Designing a minibinder against a DUF3145 domain-containing protein

The starting design was a 65-residue minibinder with three helices and an extended N-terminal loop, all of which touched the target, a DUF3145 domain-containing protein from Microbacteriaceae. All structures and outcomes described here were computed by a model, and none was tested experimentally.

Target sequence: MTAAHTLRRHPATTAGVVWIHASQRAMRTHLEWAVGHAVGDALRFVWQPQPAEPGAERAEVHWSGPVGTGAAIASALAGWRDVRFEVTEDPTPGSDGMRWMHTPQLGITAQRIDASGSIVVPEDRIRGAIDAAGTDGRRLLAALDDAMGGAWDRELETYRHASDAAPVIALHRVG

Starting design: MIIEELPFSDEDFAYFLEAIEEIESKEDLEEFLEAMQSFYEAYGGNEMYKRVIEALKRILRRRFR

Predicted structure:
Amino acid sequence: MTAAHTLRRHPATTAGVVWIHASQRAMRTHLEWAVGHAVGDALRFVWQPQPAEPGAERAEVHWSGPVGTGAAIASALAGWRDVRFEVTEDPTPGSDGMRWMHTPQLGITAQRIDASGSIVVPEDRIRGAIDAAGTDGRRLLAALDDAMGGAWDRELETYRHASDAAPVIALHRVG
Amino acid sequence: MIIEELPFSDEDFAYFLEAIEEIESKEDLEEFLEAMQSFYEAYGGNEMYKRVIEALKRILRRRFR
């Protein structure tokens, strides 16, 4: 076995972000453990109140690791029905990026993200949506919106921006 | 999406017991219990989550009858 042959077996390195949009204080330790074990590194979150849900907390953590680490993180968090989370994995030359979103109402979803940051919907998923909808246009629109993560995006939007309603931004716009 | 369990050692269990002992609110302990039950079900009945669940139930009974 040669060193060149061994090096070709290592997955490319990528990076991403984990957002815990809403969780309970009691879950801090488990969430840090779950993400840290999925990444293979000890991670400390900076927990902040989540204004969109009084009593809940949020955190944002940046990670790096081999391609596939984002899926491991999402899988480690997805076992908990009541967490609101988002995970991204940046694209590499050999792999599309990915994002995962989870809410209590909707469960988990995942989308492929190309190098430009656009959501990519696989052909077979589009064919499936067309076949299932038949002549029902509302059903088709809902299925395509679901494939792009639209329902999750709408539900998480408030949580993403709850702390960003800053008067400073409004003052800049007035001036 | 494939949900895969994480390795769960005896050291991890001890770590979670320490974290659980620091939770004071009955409501917080009950929420943590629900979360652990969710993980247990999602991971096909993982024995370590079962151990955490049983520990939580004992703590709830001891503290809040």

The binder's N-terminal loop ran past target Trp100, Ile108, Ser75 and Ala78. Its first helix lay against a target helix carrying Thr29, His30 and Trp33. Its second covered target Ala26, Met27 and His30 and the loop from Gly79 to Asp82, while the third reached His30 through binder Tyr49. A script chose the changes, making each new design from the best design so far.

The first design carried Phe32Tyr, in the binder's second helix, and was predicted to bind more tightly than the start. The ring rested on target Ala26 and Met27 both before and after, and binder Ile23 lost its packing on Ala26. Tyrosine keeps the aromatic surface while adding a hydroxyl, but no new contact explained the gain. The change was carried forward.

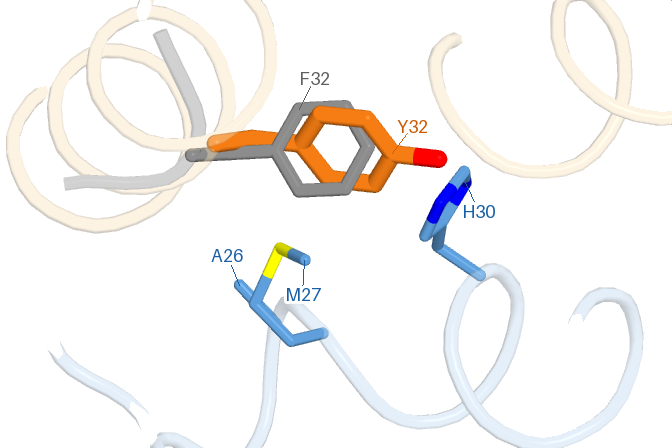
Phe32Tyr beside target Ala26, Met27 and His30, with the old side chain in gray, the new one in orange and target residues in blue. These views use one predicted model apiece and draw its polar contacts as dashes; the text goes by what most predictions agree on, which may be fewer bonds.

Ile3Leu, in the N-terminal loop, was predicted to be neutral. Either side chain lay against target Ala78, which suggests that this small nonpolar contact did not depend on where the chain branched. Ile3 stayed.

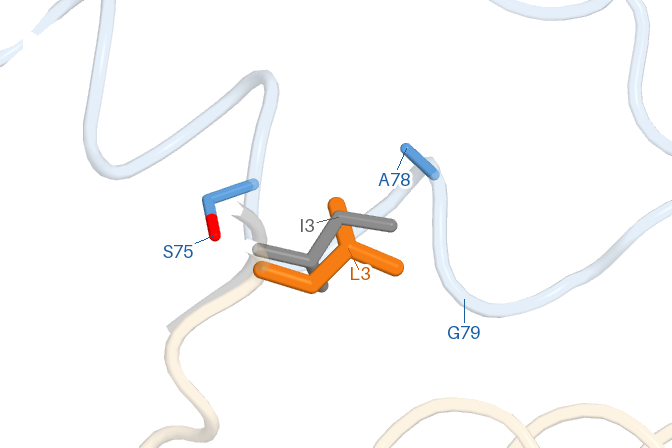
Ile3Leu with target Ser75, Ala78 and Gly79.

With Ile2Lys/Leu6Lys/Ser38Asn, the design was expected to be a much weaker binder, and the model could not place it reliably. Ile2 had only grazed target Ser75, but Leu6 had filled a patch formed by target Trp33, Ala34, His37, Ala38 and Ala76. Binder Ser38, in the second helix, had hydrogen-bonded to the backbone of target Gly79 and Arg81. A charged lysine in the largely nonpolar patch is a plausible cause, though the changes were not separated. All were discarded.

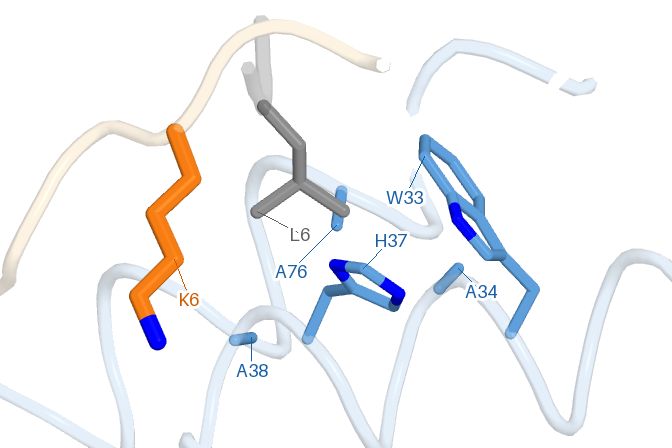
Leu6Lys overlaid on the earlier pose, with target Trp33, Ala34, His37, Ala38 and Ala76.

Phe16Glu, in the first helix, was predicted to be strongly deleterious and left no dependable pose. The phenylalanine had covered target Thr29, His30 and Trp33. Burying a carboxylate costs it its surrounding water, and glutamate offers much less nonpolar surface, so it probably could not fill that role. Phe16 was retained.

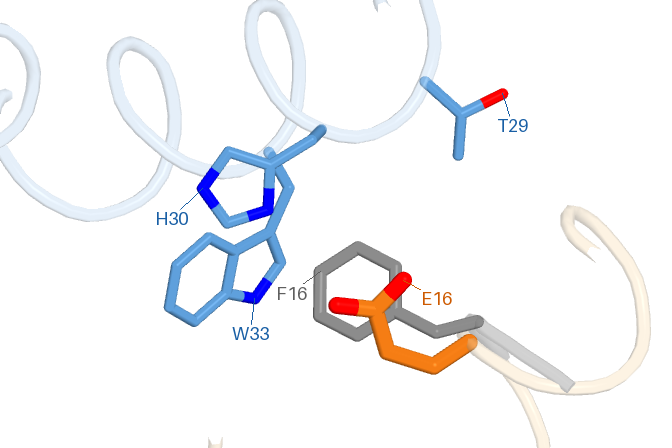
Phe16Glu overlaid on the earlier pose, with target Thr29, His30 and Trp33.

Next came Ile23Met, in the loop after the first helix, which was predicted to be beneficial. Like the isoleucine, the methionine only brushed target Ala26. Elsewhere, binder Tyr32 gained packing on target His30 and Ile3 on target Ser75, while Met1 lost contact with target Ala74 and Ser75. The flexible side chain may have let the binder settle differently, but its own contact did not account for the result. This became the best design so far.

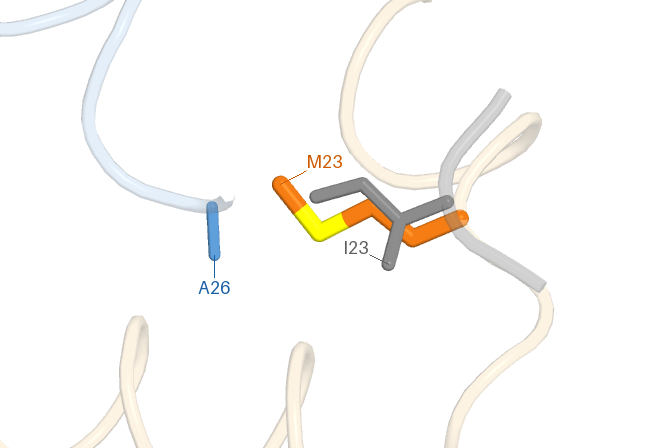
Ile23Met next to target Ala26.

Ser38His gave a design predicted to bind more weakly. The serine had touched target Trp80 and hydrogen-bonded to the backbone of Gly79 and Arg81, whereas the histidine lay against Trp80 and Arg81 without those bonds. Contacts along the binder's N-terminal loop also shifted. In this setting, the added packing apparently did not make up for the lost hydrogen bonds, and the change was set aside.

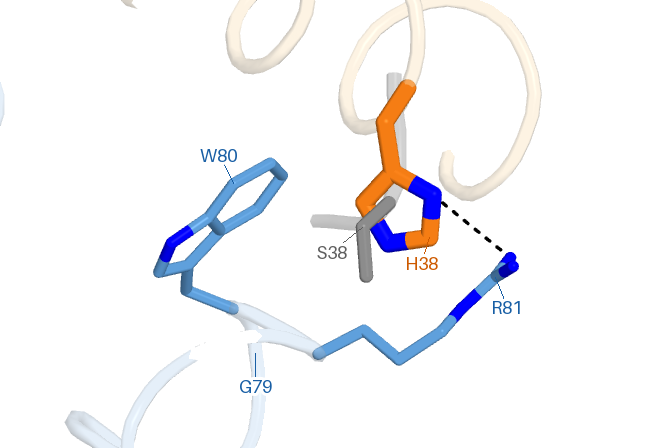
Ser38His with target Gly79, Trp80 and Arg81.

The design with Tyr15His, in the first helix, was expected to be a weaker binder. Both rings sat on target Thr29, so the contacts gave no clear explanation. The smaller, more polar histidine may have covered the threonine less well. Tyr15 stayed.

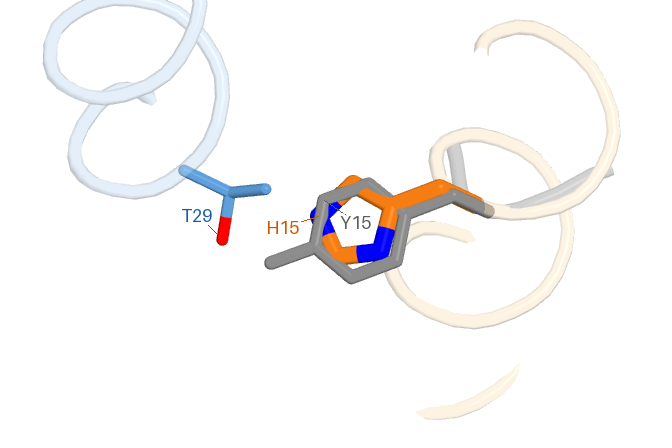
Tyr15His against target Thr29.

Ala19Asp/Tyr32His/Phe39Met was predicted to weaken binding greatly, and no trustworthy complex emerged. Binder Ala19 had sat against target Thr29, Tyr32 against Met27 and His30, and Phe39, in the second helix, against His30, Gly79 and Trp80. The changes put a charge at a close contact, shrank one ring and removed another. Any of these could have been responsible, and none was kept.

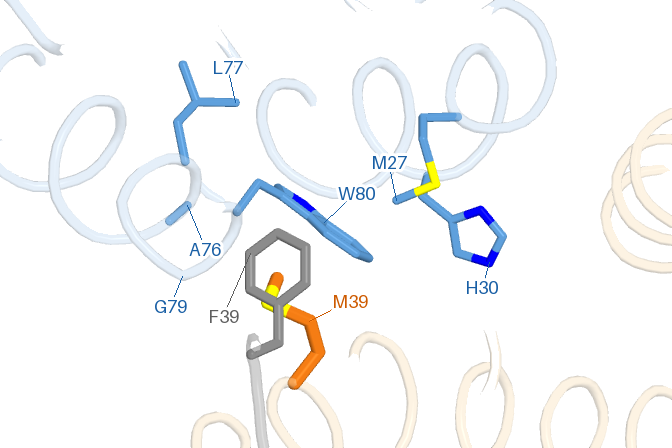
Phe39Met with target Met27, His30, Ala76, Leu77, Gly79 and Trp80.

For Tyr49Glu, in the third helix, the prediction was much weaker binding, with no settled pose. The tyrosine had both leaned on target His30 and hydrogen-bonded to it. Glutamate can accept hydrogen bonds, but it is shorter, charged and lacks a ring, so it probably could not cover the histidine in the same way. Tyr49 remained.

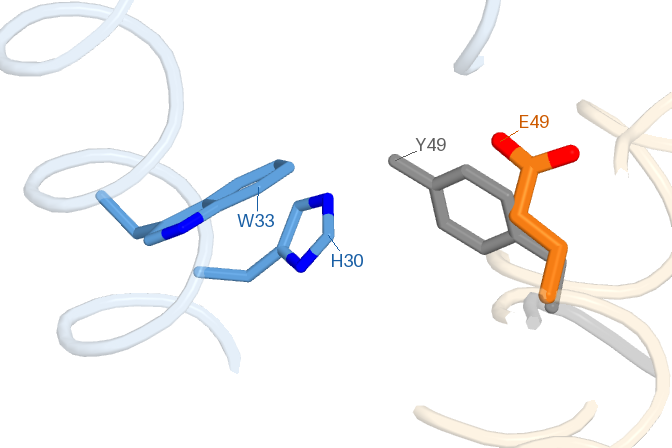
Tyr49Glu overlaid on the earlier pose, with target His30 and Trp33.

Glu31Asp/Ala35Leu/Glu41Ser, all in the second helix, was predicted to be highly deleterious, and the binder's placement became uncertain. Glu31 had touched target Gln24, Ala35 had fitted against Met27 and Trp80, and Glu41 had formed a salt bridge with Arg81. Leucine may have crowded the alanine's space, and serine gave up the charge pairing, but their separate effects are unknown. The set was dropped.

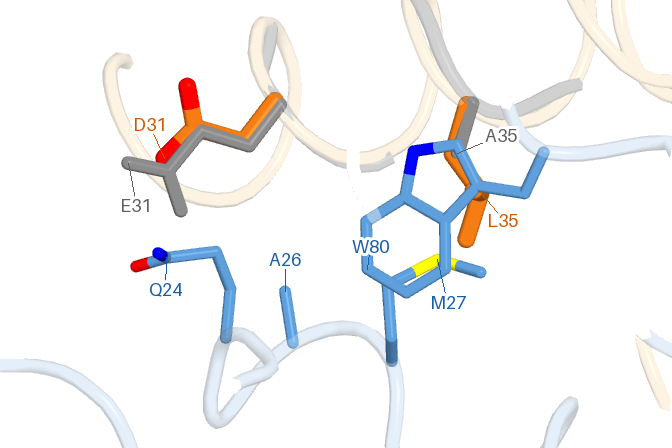
Ala35Leu and Glu31Asp overlaid on the earlier pose, with target Gln24, Ala26, Met27 and Trp80.

Leu6Trp/Phe16Trp/Tyr32Phe produced what was expected to be a far weaker binder, lying in a different pose. Binder Trp6 touched target Trp33 and Ala42 but left the rest of the leucine's patch. Binder Trp16 lost target Trp33, instead resting on Thr29 and His30 and hydrogen-bonding to the backbone of Ala26. Phe32 kept target Met27 but exchanged His30 for Trp80. The bulky tryptophans may not have fitted the original arrangement, although the earlier gain at position 32 was undone too. None was adopted.

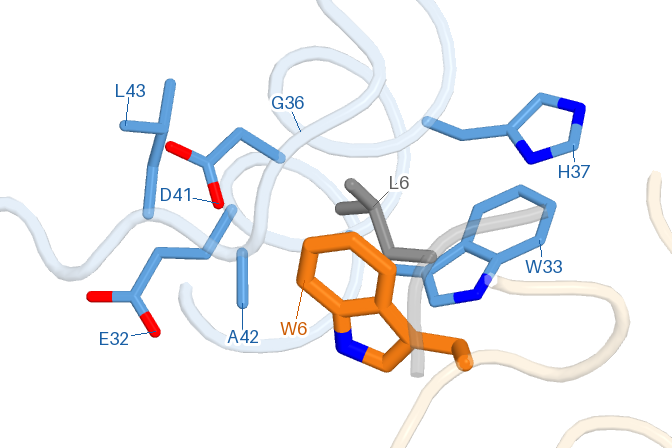
Leu6Trp with the old binder overlaid on the new pose, near target Trp33, Gly36, His37 and Ala42.

Much weaker binding was predicted for Leu6Glu/Phe8Tyr/Ala42Leu, which the model could not position with confidence. Glutamate brought a charge to Leu6's nonpolar patch, and tyrosine added a hydroxyl where loop residue Phe8 had met target Trp33. In the second helix, leucine added bulk where Ala42 had approached target Gly79. Charge or crowding could each explain the result, and the changes were discarded.

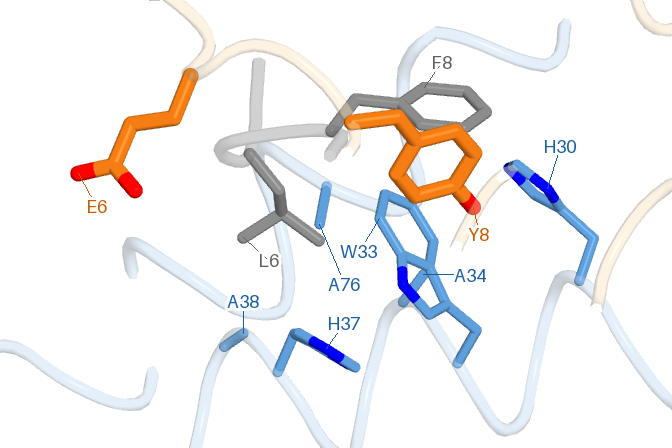
Leu6Glu and Phe8Tyr overlaid on the earlier pose, with target His30, Trp33, Ala34, His37, Ala38 and Ala76.

Leu6Val/Ser25Asp/Glu31Gln was predicted to bind more tightly. Valine kept the leucine's contacts except that with target Ala38, and Gln31 touched target Gln24 as the glutamate had. Binder Ser25, in the loop before the second helix, had made no lasting contact, but the aspartate formed a salt bridge with target Arg25. Binder Asp28 also came to rest against that arginine. The new charge pair is an appealing explanation, though it was not tested alone. All three changes were carried forward.

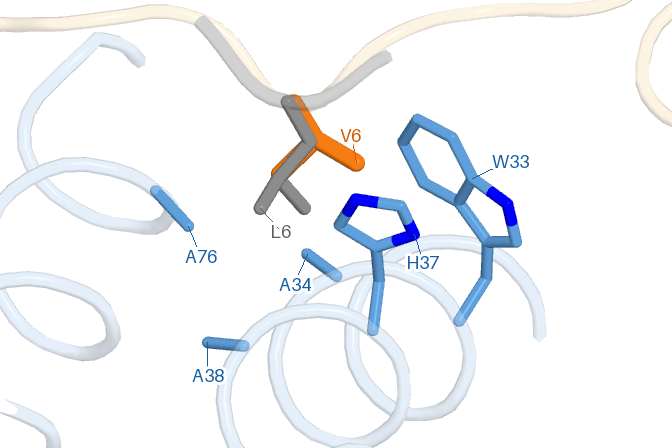
Leu6Val with target Trp33, Ala34, His37, Ala38 and Ala76.

The combination Ile3Leu/Tyr15Phe/Val52Lys was predicted to be deleterious, and the pose changed. Leu3 lost target Ala78, while Phe15 moved from target Thr29 to Arg25 and Arg28. In the third helix, Lys52 hydrogen-bonded to Thr29, where the valine had made no regular contact with the target. Since Ile3Leu had earlier appeared neutral, the other two changes are likelier causes. A new hydrogen bond did not guarantee a gain, and the set was dropped.

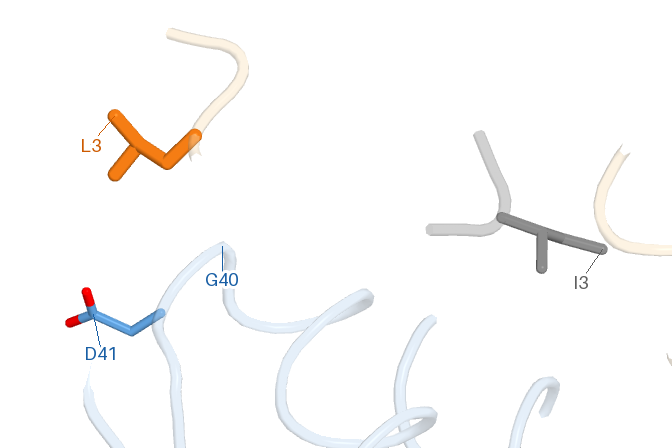
Ile3Leu with the old binder overlaid on the new pose, near target Gly40 and Asp41.

With Phe16Leu/Ser38His/Arg65Gln, the design was expected to be a stronger binder. Leu16 kept target His30 and Trp33 but gave up Thr29, as binder Ala19 gained packing on Thr29 and Tyr15 on Trp33. His38 lay against target Trp80 and Arg81 and, unlike in its earlier appearance, hydrogen-bonded to both the backbone and the side chain of Arg81. Neither residue at the C-terminal position 65 made a lasting target contact. The hydrogen bonds from binder Phe39 to target Gly79 and from Tyr49 to His30 were lost. Histidine's value at position 38 seems to depend on its surroundings, but no single change can be credited. This became the best design so far.

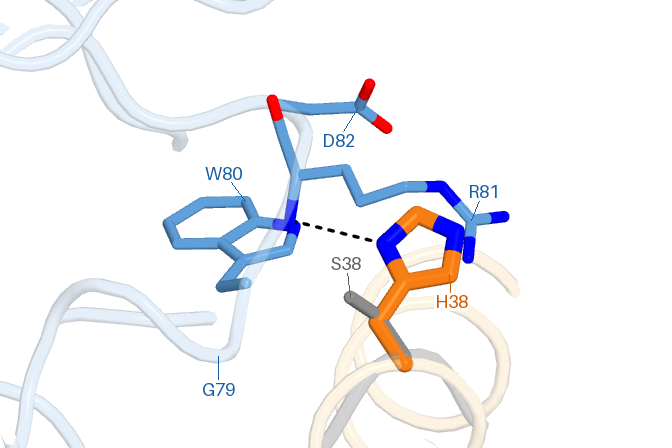
Ser38His with target Gly79, Trp80, Arg81 and Asp82.

Tyr43Phe, in the second helix, was predicted to be severely deleterious. The tyrosine had hydrogen-bonded to the backbone of target Ser75 and Ala76, whereas the phenylalanine made no persistent target contact. Binder Met23, Asp28 and His38 also lost packing. Because only a hydroxyl was removed, that group appears to have anchored the helix. Tyr43 was retained.

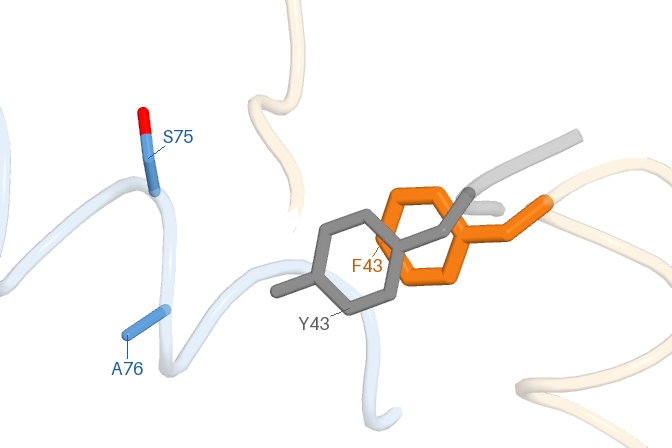
Tyr43Phe beside target Ser75 and Ala76.

Tyr32Leu was predicted to bind far more weakly and yielded no reliable pose. By this stage the tyrosine covered target Ala26, Met27 and His30 and also hydrogen-bonded to His30. Leucine has neither the ring nor the hydroxyl. Since phenylalanine had supported a pose in the starting design, the ring probably mattered in its own right. Tyr32 stayed.

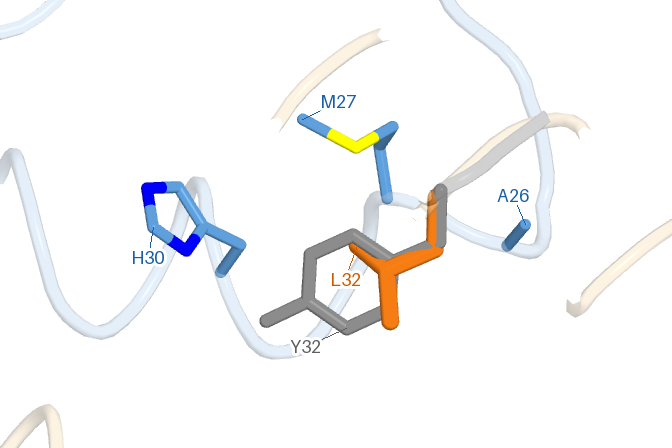
Tyr32Leu overlaid on the earlier pose, with target Ala26, Met27 and His30.

The best design overall carried Leu6Val/Phe16Leu/Ile23Met/Ser25Asp/Glu31Gln/Tyr32Phe's reverse, Phe32Tyr, together with Ser38His/Arg65Gln. It was predicted to bind much more tightly than the start, with a confidently modelled interface.

Final design: MIIEEVPFSDEDFAYLLEAIEEMEDKEDLEQYLEAMQHFYEAYGGNEMYKRVIEALKRILRRRFQ

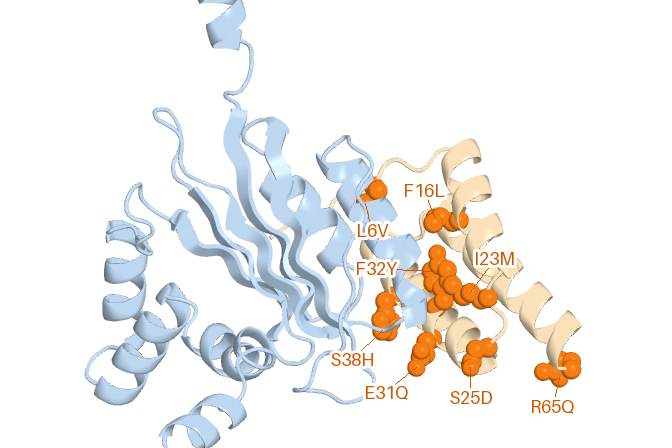
The final complex, with the target in pale blue, the binder in pale orange and side chains that differ from the start as orange spheres.

The predictions favor a binder that covers target Met27, Thr29, His30 and Trp33 with nonpolar and aromatic side chains and secures the edges with polar contacts. The clearest support is for tyrosine at four binder positions: 32 and 49 around target His30, 15 over Thr29, and 43, whose hydroxyl reaches the backbone of Ser75 and Ala76. Position 16 suits a hydrophobic residue such as leucine or phenylalanine, and Met23 is preferred to isoleucine for unclear reasons.

Evidence from combined changes is less certain. It favors valine or leucine at binder position 6, phenylalanine at 39, and alanine at the close contacts 19, 35 and 42. It also supports acidic residues at 25 and 41, facing target Arg25 and Arg81. Serine or histidine can serve at 38, apparently provided it hydrogen-bonds to the target's loop at Arg81. The predictions argue against charges on the nonpolar patches, extra bulk at tight contacts, and stripping the interface tyrosines of their rings or hydroxyls.